Reshaping an antibody interface against a HicB family antitoxin

The target, a type II toxin-antitoxin system HicB family antitoxin from Cytophagales, posed a problem of mixed chemistry. Its strands placed oily side chains beside acidic and polar ones, with an acidic loop and an aromatic stretch of helix nearby. A binder had to cover nonpolar surface while compensating any polar groups that it cut off from water.

Target sequence: MKLTATIQKSEDGWFVGQIKELPAVIEQGKSVEELKKNLSEALEFYLETQRLLFDKTHQNQFFLKEEEFAFA

The binder was an antibody Fv, with heavy chain (HC) and light chain (LC) variable domains.

Starting design: VH: EVQLVESGGGLVQPGGSLRLSCAASGFTISRYDMHWVRQAPGKGLEWVAYINPSNGRISYADSVKGRFTISADTSKNTAYLQMNSLRAEDTAVYYCARAEQFLGFAMDYWGQGTLVTVSS VL: DIQMTQSPSSLSASVGDRVTITCRASQSINDYLAWYQQKPGKAPKLLIYSATSLQSGVPSRFSGSRSGTDFTLTISSLQPEDFATYYCQQYNISTNKFTFGQGTKVEIK

Folding the sequences together gives this model.
Amino acid sequence: MKLTATIQKSEDGWFVGQIKELPAVIEQGKSVEELKKNLSEALEFYLETQRLLFDKTHQNQFFLKEEEFAFA
Amino acid sequence: EVQLVESGGGLVQPGGSLRLSCAASGFTISRYDMHWVRQAPGKGLEWVAYINPSNGRISYADSVKGRFTISADTSKNTAYLQMNSLRAEDTAVYYCARAEQFLGFAMDYWGQGTLVTVSS
Amino acid sequence: DIQMTQSPSSLSASVGDRVTITCRASQSINDYLAWYQQKPGKAPKLLIYSATSLQSGVPSRFSGSRSGTDFTLTISSLQPEDFATYYCQQYNISTNKFTFGQGTKVEIK
Repeated sequence: MKLTATIQKSEDGWFVGQIKELPAVIEQGKSVEELKKNLSEALEFYLETQRLLFDKTHQNQFFLKEEEFAFA
Repeated sequence: EVQLVESGGGLVQPGGSLRLSCAASGFTISRYDMHWVRQAPGKGLEWVAYINPSNGRISYADSVKGRFTISADTSKNTAYLQMNSLRAEDTAVYYCARAEQFLGFAMDYWGQGTLVTVSS
Repeated sequence: DIQMTQSPSSLSASVGDRVTITCRASQSINDYLAWYQQKPGKAPKLLIYSATSLQSGVPSRFSGSRSGTDFTLTISSLQPEDFATYYCQQYNISTNKFTFGQGTKVEIK
């Protein structure tokens, strides 16, 4: 599975990108390559943040277990 | 607890200079955009400048470009605004704010401001 | 630069009223619009980010919407603590600059 980034260029030569599927993931870079790297790092951090928020908001629920879910 | 504390405001004559500081605690400024926003007495909010301390990206409002310089010292967790060639229209409360990474460049925490008065 | 025209500049309302405040951008823009509340002598407080997303800890009576270049803040049932001045703020990706609206003062009727 692949995600889609929108990329725009600013007048100062910087690039700004946002992941369509996860619009909160926004980054910037001096080149498209740097922007893609920054988006990847921001996505990992975003997922960690969302995991922590879920735990905070679901403290009163009992779950059988947690499992990693990977898909290609 | 996230806090931003501005300092360095005061009374200065036209053509003078001041350096404002924004000391941050409860978070590391290198992970956020740091902004200065001003408000003249009885007036609305006016964005002044921002810096991203991690990548060095900077922007200024046209009204201050060439006169003001924003900077950051990540080792002190502090952002700065050097204000030169001050004018009467620069009189305002100057707020420091941070922009949280996942909030679409919105400013989620603000300091309480420091007053700059430019008067003869 | 993009200009943000906020309307009305002031309004009077009673507790329980629905209040609507509009910001209009001078040209087509992205979703990077925020709404702030400011009480006298206090720093602004973020309410809405990315045009429609509610900031953590902000009551659900606040909502944001967009139609073209018109952005709207709605307070569904005004409470005593909501009498304040409200500002929109836009980020322009092309110029890398931020712009605030002129503000809307919400006063008790």

All structures and binding outcomes described here came from computation, and none was measured. Residues are numbered sequentially along each chain, not by an antibody numbering scheme.

Design 1. The replacement was HC asparagine 55 to tyrosine, in CDR-H2, where the asparagine rested against target Trp14. The Tyr55 form of the binder was predicted to grip the target more tightly, and it became the running best. The tyrosine kept the Trp14 contact, reached target Glu27, Gln28 and Asn38, and hydrogen-bonded to Glu27, while HC Phe105 gained contact with target Val16. A ring tipped with a hydroxyl probably suited this partly aromatic, partly polar patch.

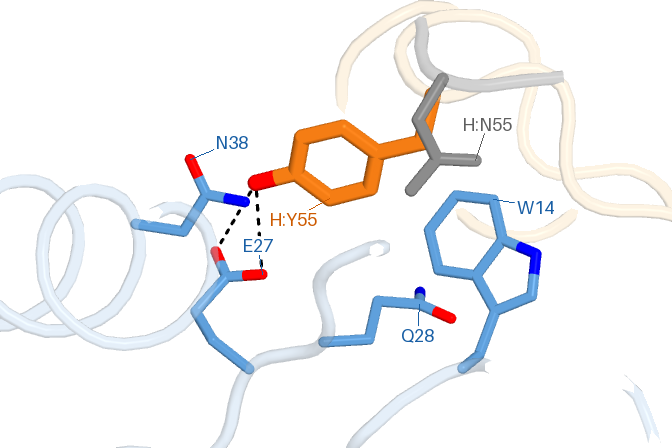
HC asparagine 55 to tyrosine, with the old side chain in gray, the new one in orange, and target Trp14, Glu27, Gln28 and Asn38 in blue. These views use one predicted model apiece and draw its polar contacts as dashes; a bond that most other predictions lack is treated as absent in the text.

Design 2. HC tyrosine 55 to asparagine was paired with LC isoleucine 93 to lysine, in CDR-L3. The tyrosine had covered the target's Trp14 patch, while the isoleucine lay against target Gln8 and Val16 and made a backbone hydrogen bond to Ser10. Our model suggested that the pair severely hindered recognition of the target, and it was dropped. No reliable bound structure emerged. Since the starting design had accommodated HC Asn55, a charge beside the target's oily Val16 was a plausible additional cost.

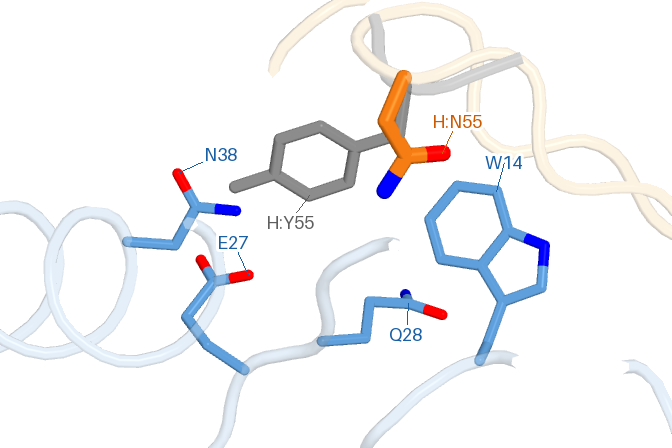
HC tyrosine 55 to asparagine, beside target Trp14, Glu27, Gln28 and Asn38.

Design 3. HC tyrosine 55 to histidine came with LC asparagine 96 to tyrosine. The former residue had hydrogen-bonded to target Glu27, and the latter, in CDR-L3, only grazed target Asp12. These replacements were expected to weaken binding greatly, so the running best stood. The binder could not be placed with confidence, leaving no contacts to show which change was responsible.

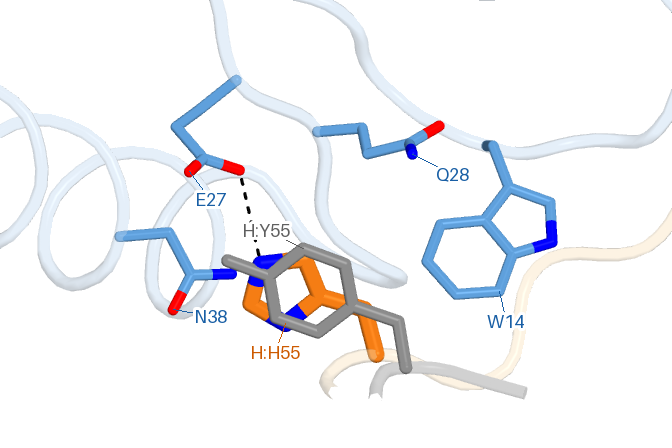
HC tyrosine 55 to histidine, with target Trp14, Glu27, Gln28 and Asn38.

Design 4. The HC replacements were aspartate 33 to threonine in CDR-H1, plus phenylalanine 102 to isoleucine and glycine 104 to methionine in CDR-H3. The aspartate had brushed target Gln28, the phenylalanine had met Ala24, Phe45 and Tyr46, and the glycine had scarcely reached Ile26. Introducing them lowered the binder's predicted affinity, and none was kept. HC Met104 settled on target Ile26, but HC Ile102 held only Tyr46 and HC Thr33 had no stable partner. HC Phe105 also left target Val16, and LC Ser94 lost its side-chain bond to target Glu11. These scattered changes singled out no one cause.

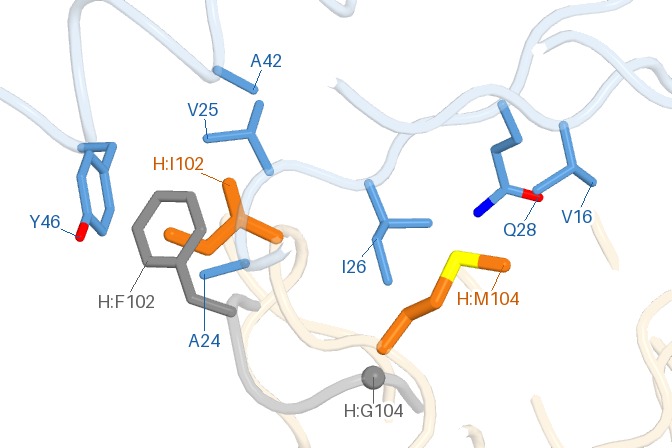
HC phenylalanine 102 to isoleucine and glycine 104 to methionine, among target residues including Ala24, Ile26 and Tyr46.

Design 5. HC tyrosine 55 to isoleucine and HC phenylalanine 105 to glutamine changed the ring on target Trp14 and the CDR-H3 ring on target Val16 and Ile26. This form was predicted to grip the target far less tightly and was set aside. HC Ile55 touched target Trp14 and Gln28 without bonding to Glu27, and HC Gln105 only skimmed Ile26. The lost aromatic packing probably outweighed a new hydrogen bond from HC Gln101 to the target's Ile26 backbone.

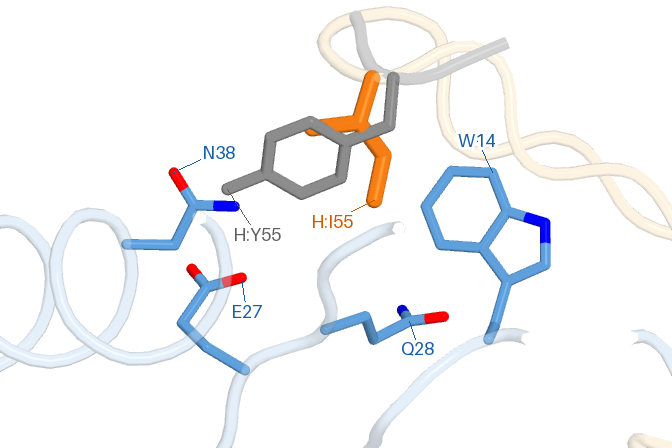
HC tyrosine 55 to isoleucine, near target Trp14, Glu27, Gln28 and Asn38.

Design 6. LC serine 94 to lysine altered a CDR-L3 residue that hydrogen-bonded to target Glu11 through both backbone and side chain. Our model suggested that this had little effect on recognition, and the serine stayed. The lysine preserved the bond between backbones and lay against Glu11 without forming a salt bridge. The serine hydroxyl therefore seemed dispensable.

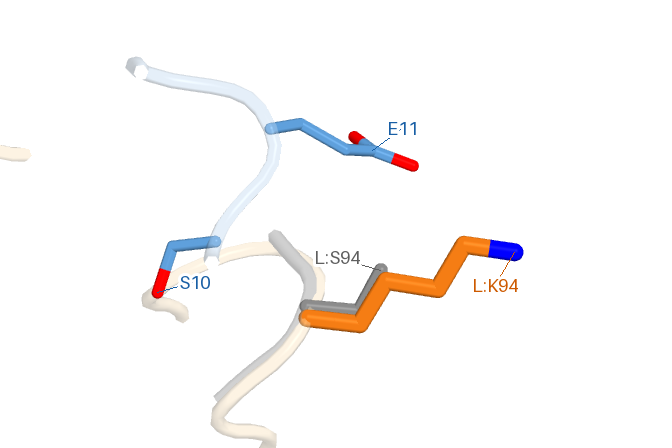
LC serine 94 to lysine, beside target Ser10 and Glu11.

Design 7. HC tyrosine 55 to asparagine was combined with LC serine 94 to asparagine, at the contacts with the target's Trp14 patch and Glu11, respectively. The combination was expected to weaken binding and was not retained. HC Asn55 reached only target Trp14, HC Phe105 lost Val16, and LC Asn94 kept just the backbone bond. As the serine had already proved replaceable, the missing tyrosine was the likelier cause.

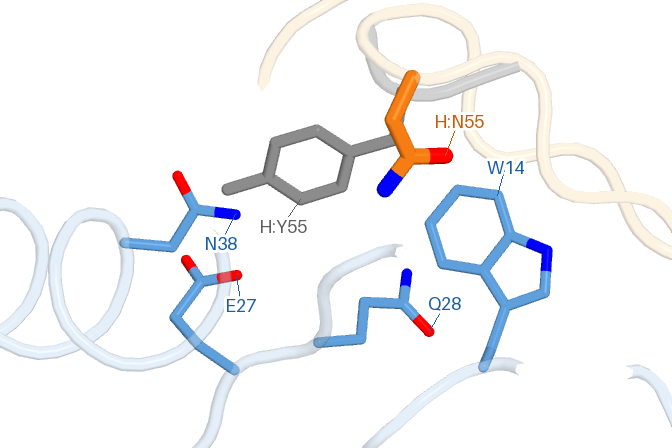
HC tyrosine 55 to asparagine, shown with target Trp14, Glu27, Gln28 and Asn38.

Design 8. The sole replacement was HC arginine 57 to leucine, in CDR-H2. The arginine had formed a salt bridge with target Asp12, hydrogen-bonded to Ser10 and Gln28, and leaned on Trp14. Introducing leucine sharply lowered the computed affinity, so the arginine remained. No dependable binding arrangement was found. Leucine is shorter and lacks both charge and side-chain hydrogen-bond donors, so it presumably could not sustain that polar network.

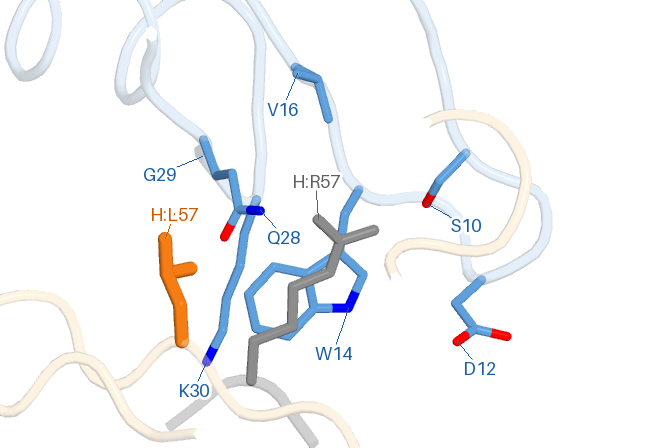
HC arginine 57 to leucine, among target residues including Ser10, Asp12, Trp14 and Gln28.

Design 9. LC tyrosine 91 to phenylalanine accompanied LC isoleucine 93 to tyrosine. In CDR-L3, the original tyrosine had made glancing contact with target Val16, while the isoleucine sat against Gln8 and Val16. This form was predicted to hold the target much less tightly and was discarded. Its placement was too uncertain to assign contacts. A bulky ring at LC 93 may have crowded the target strands, although neither change was tested alone.

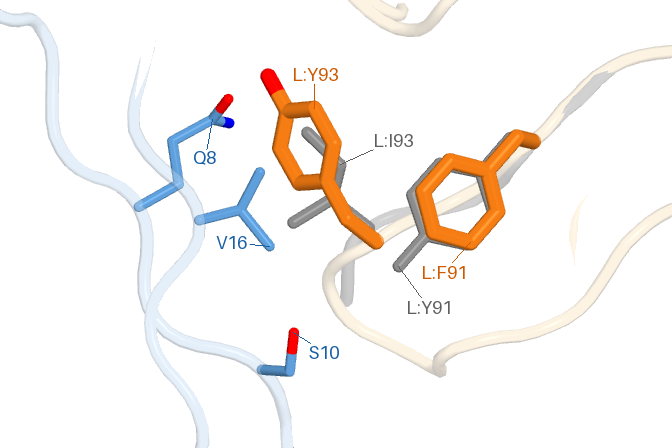
LC isoleucine 93 to tyrosine and tyrosine 91 to phenylalanine, overlaid on the earlier design's pose beside target Gln8, Ser10 and Val16.

Design 10. HC tyrosine 55 to tryptophan and HC phenylalanine 102 to tyrosine exchanged the rings facing the target's Trp14 patch and its Ala24, Phe45 and Tyr46. Our model suggested that the exchanges hindered recognition, and neither carried forward. HC Trp55 touched target Trp14 and Asn38 but lost Glu27 and Gln28, while HC Tyr102 lay on target Ala42 and Phe45. The side-chain bond from LC Ser94 to target Glu11 also disappeared. Aromatic character alone may not have sufficed at HC 55.

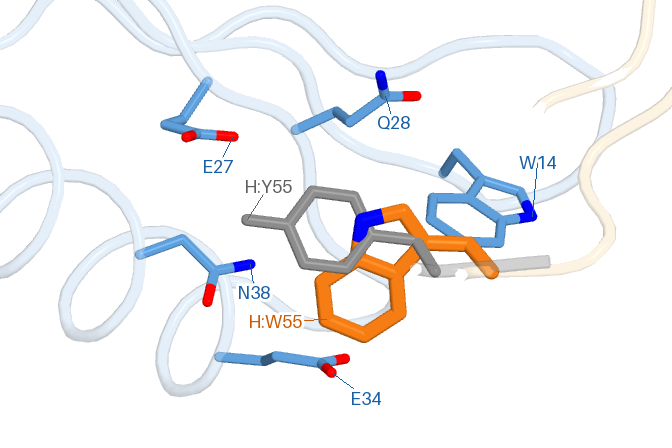
HC tyrosine 55 to tryptophan, with target Trp14, Glu27, Gln28, Glu34 and Asn38.

Design 11. HC glycine 104 to phenylalanine, HC aspartate 108 to leucine and LC serine 94 to lysine came together. The glycine had grazed target Ile26, the CDR-H3 aspartate had no lasting target contact, and the serine had bonded to Glu11. The set was expected to improve binding and became the running best. HC Phe104 covered target Pro23, Ala24 and Ile26, and HC Gln101 gained a bond to the Ile26 backbone, although HC Phe105 lost Val16. LC Lys94 behaved as in design 6, and HC Leu108 found no steady partner. The new nonpolar packing was a plausible explanation, but its contribution was not isolated.

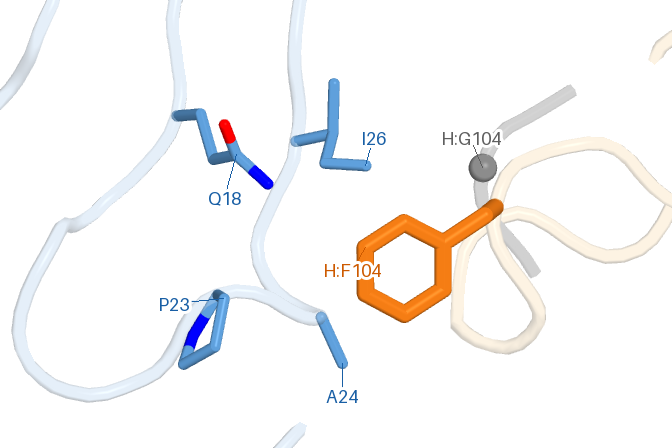
HC glycine 104 to phenylalanine, near target Gln18, Pro23, Ala24 and Ile26.

Design 12. HC phenylalanine 102 to asparagine replaced the ring lying against target Ala24, Phe45 and Tyr46. Introducing it kept the predicted affinity about the same, and the running best was unchanged. The asparagine touched only Ala24. HC Phe104 traded target Ala24 for Gln18, and HC Gln101 lost its bond to the target backbone. The contacts did not explain this tolerance, a reminder that a well-packed ring need not be essential.

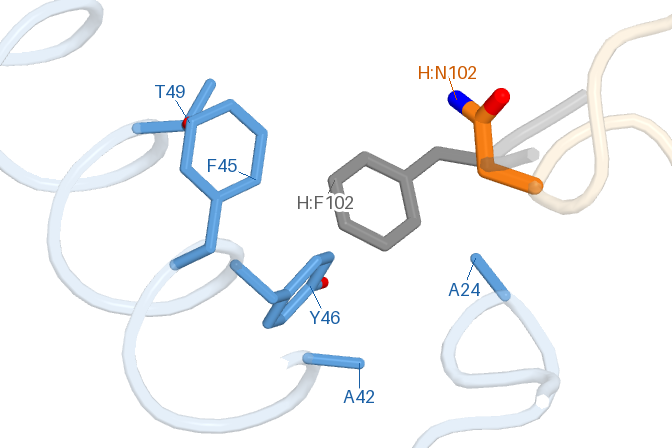
HC phenylalanine 102 to asparagine, with target Ala24, Ala42, Phe45, Tyr46 and Thr49.

Design 13. LC lysine 94 to tyrosine changed the side chain resting on target Glu11. The Tyr94 form was predicted to grip the target about as tightly, so the lysine stayed. The tyrosine retained both the packing and the backbone bond, though LC Ile93 lost target Gln8. Again, this position appeared to work mainly through its backbone.

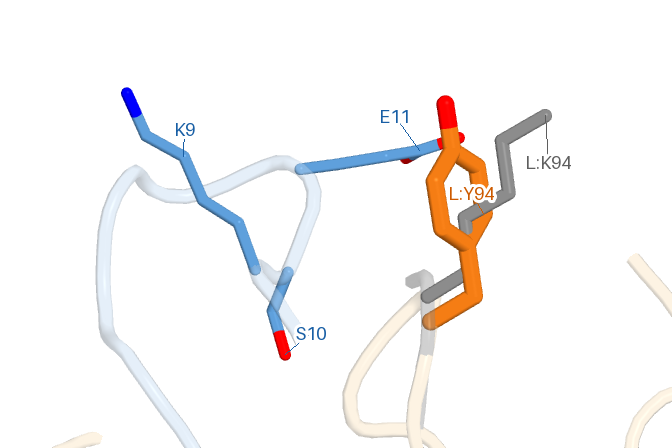
LC lysine 94 to tyrosine, beside target Lys9, Ser10 and Glu11.

Design 14. The HC replacements were tyrosine 55 to leucine, glutamine 101 to tryptophan and phenylalanine 104 to tyrosine. The original tyrosine and glutamine had both hydrogen-bonded to target Glu27, and the phenylalanine had covered Pro23, Ala24 and Ile26. The changes were expected to weaken binding and were dropped. HC Leu55 met target Trp14 and Gln28, HC Trp101 hardly reached Ile26, and HC Tyr104 touched Ile26 and bonded to Gln18. HC Phe102 lost target Phe45 and Tyr46. Depriving Glu27 of its polar partners may have contributed.

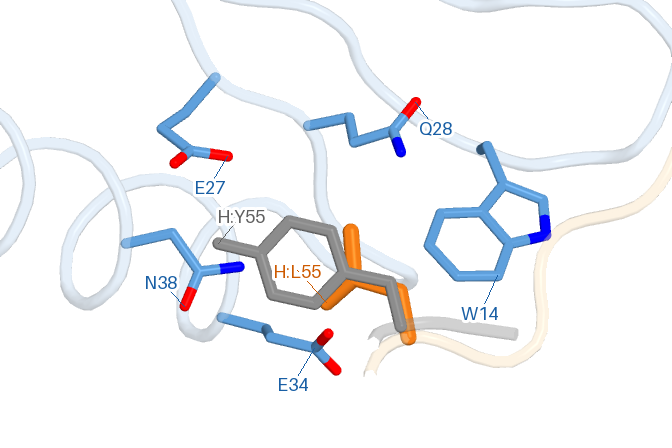
HC tyrosine 55 to leucine, near target Trp14, Glu27, Gln28, Glu34 and Asn38.

Design 15. HC alanine 99 to glutamate joined HC glutamine 101 to lysine in CDR-H3. The alanine had no persistent target contact, whereas the glutamine bonded to target Glu27 and the Ile26 backbone. Introducing the pair raised the predicted affinity, giving a new running best. HC Lys101 exchanged those bonds for a salt bridge with target Glu27 and packing against Phe45, while HC Glu99 made no steady contact. Lysine's charged tip and hydrocarbon stem probably suited these neighbors, though an indirect effect of the glutamate remained possible.

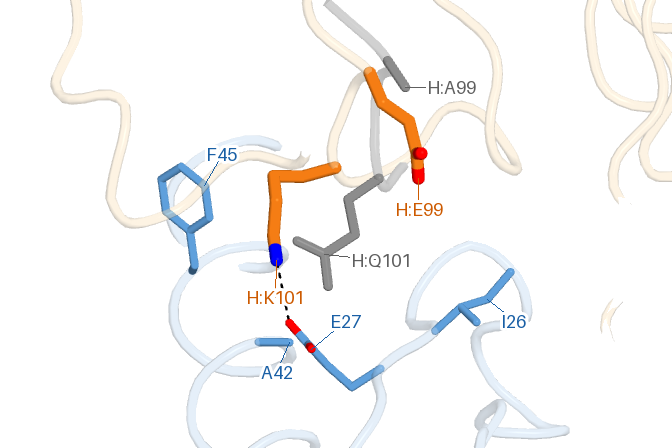
HC glutamine 101 to lysine and alanine 99 to glutamate, with target Ile26, Glu27, Ala42 and Phe45.

Design 15 was the best overall, with a confidently modelled interface and far better predicted binding than the start. It carried HC Tyr55, Glu99, Lys101, Phe104 and Leu108, together with LC Lys94.

Final design: VH: EVQLVESGGGLVQPGGSLRLSCAASGFTISRYDMHWVRQAPGKGLEWVAYINPSYGRISYADSVKGRFTISADTSKNTAYLQMNSLRAEDTAVYYCAREEKFLFFAMLYWGQGTLVTVSS VL: DIQMTQSPSSLSASVGDRVTITCRASQSINDYLAWYQQKPGKAPKLLIYSATSLQSGVPSRFSGSRSGTDFTLTISSLQPEDFATYYCQQYNIKTNKFTFGQGTKVEIK

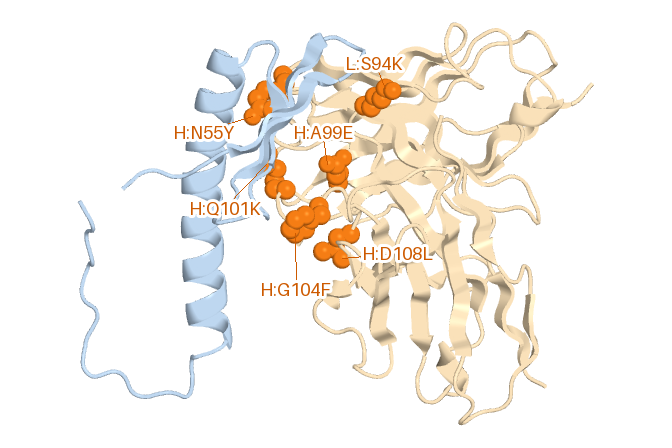
The whole final complex, with the target in pale blue, the binder in pale orange and side chains that differ from the start as orange spheres.

The predictions favored a binder that met the target's acids with polar partners: arginine at HC 57 for Asp12, tyrosine at HC 55 for Glu27 and neighboring Trp14, and lysine at HC 101 for Glu27, tested only alongside HC Glu99. They also favored nonpolar cover, with phenylalanines at HC 104 and 105 over target Ile26 and isoleucine at LC 93 against target Val16, although that evidence came from combined replacements. LC 94 tolerated varied side chains with its backbone bond intact, and HC 102 accepted asparagine when HC Phe104 was present. The predictions argued against giving up HC Arg57 or Tyr55 and, less directly, against charge or bulk at LC 93 and a polar side chain at HC 105.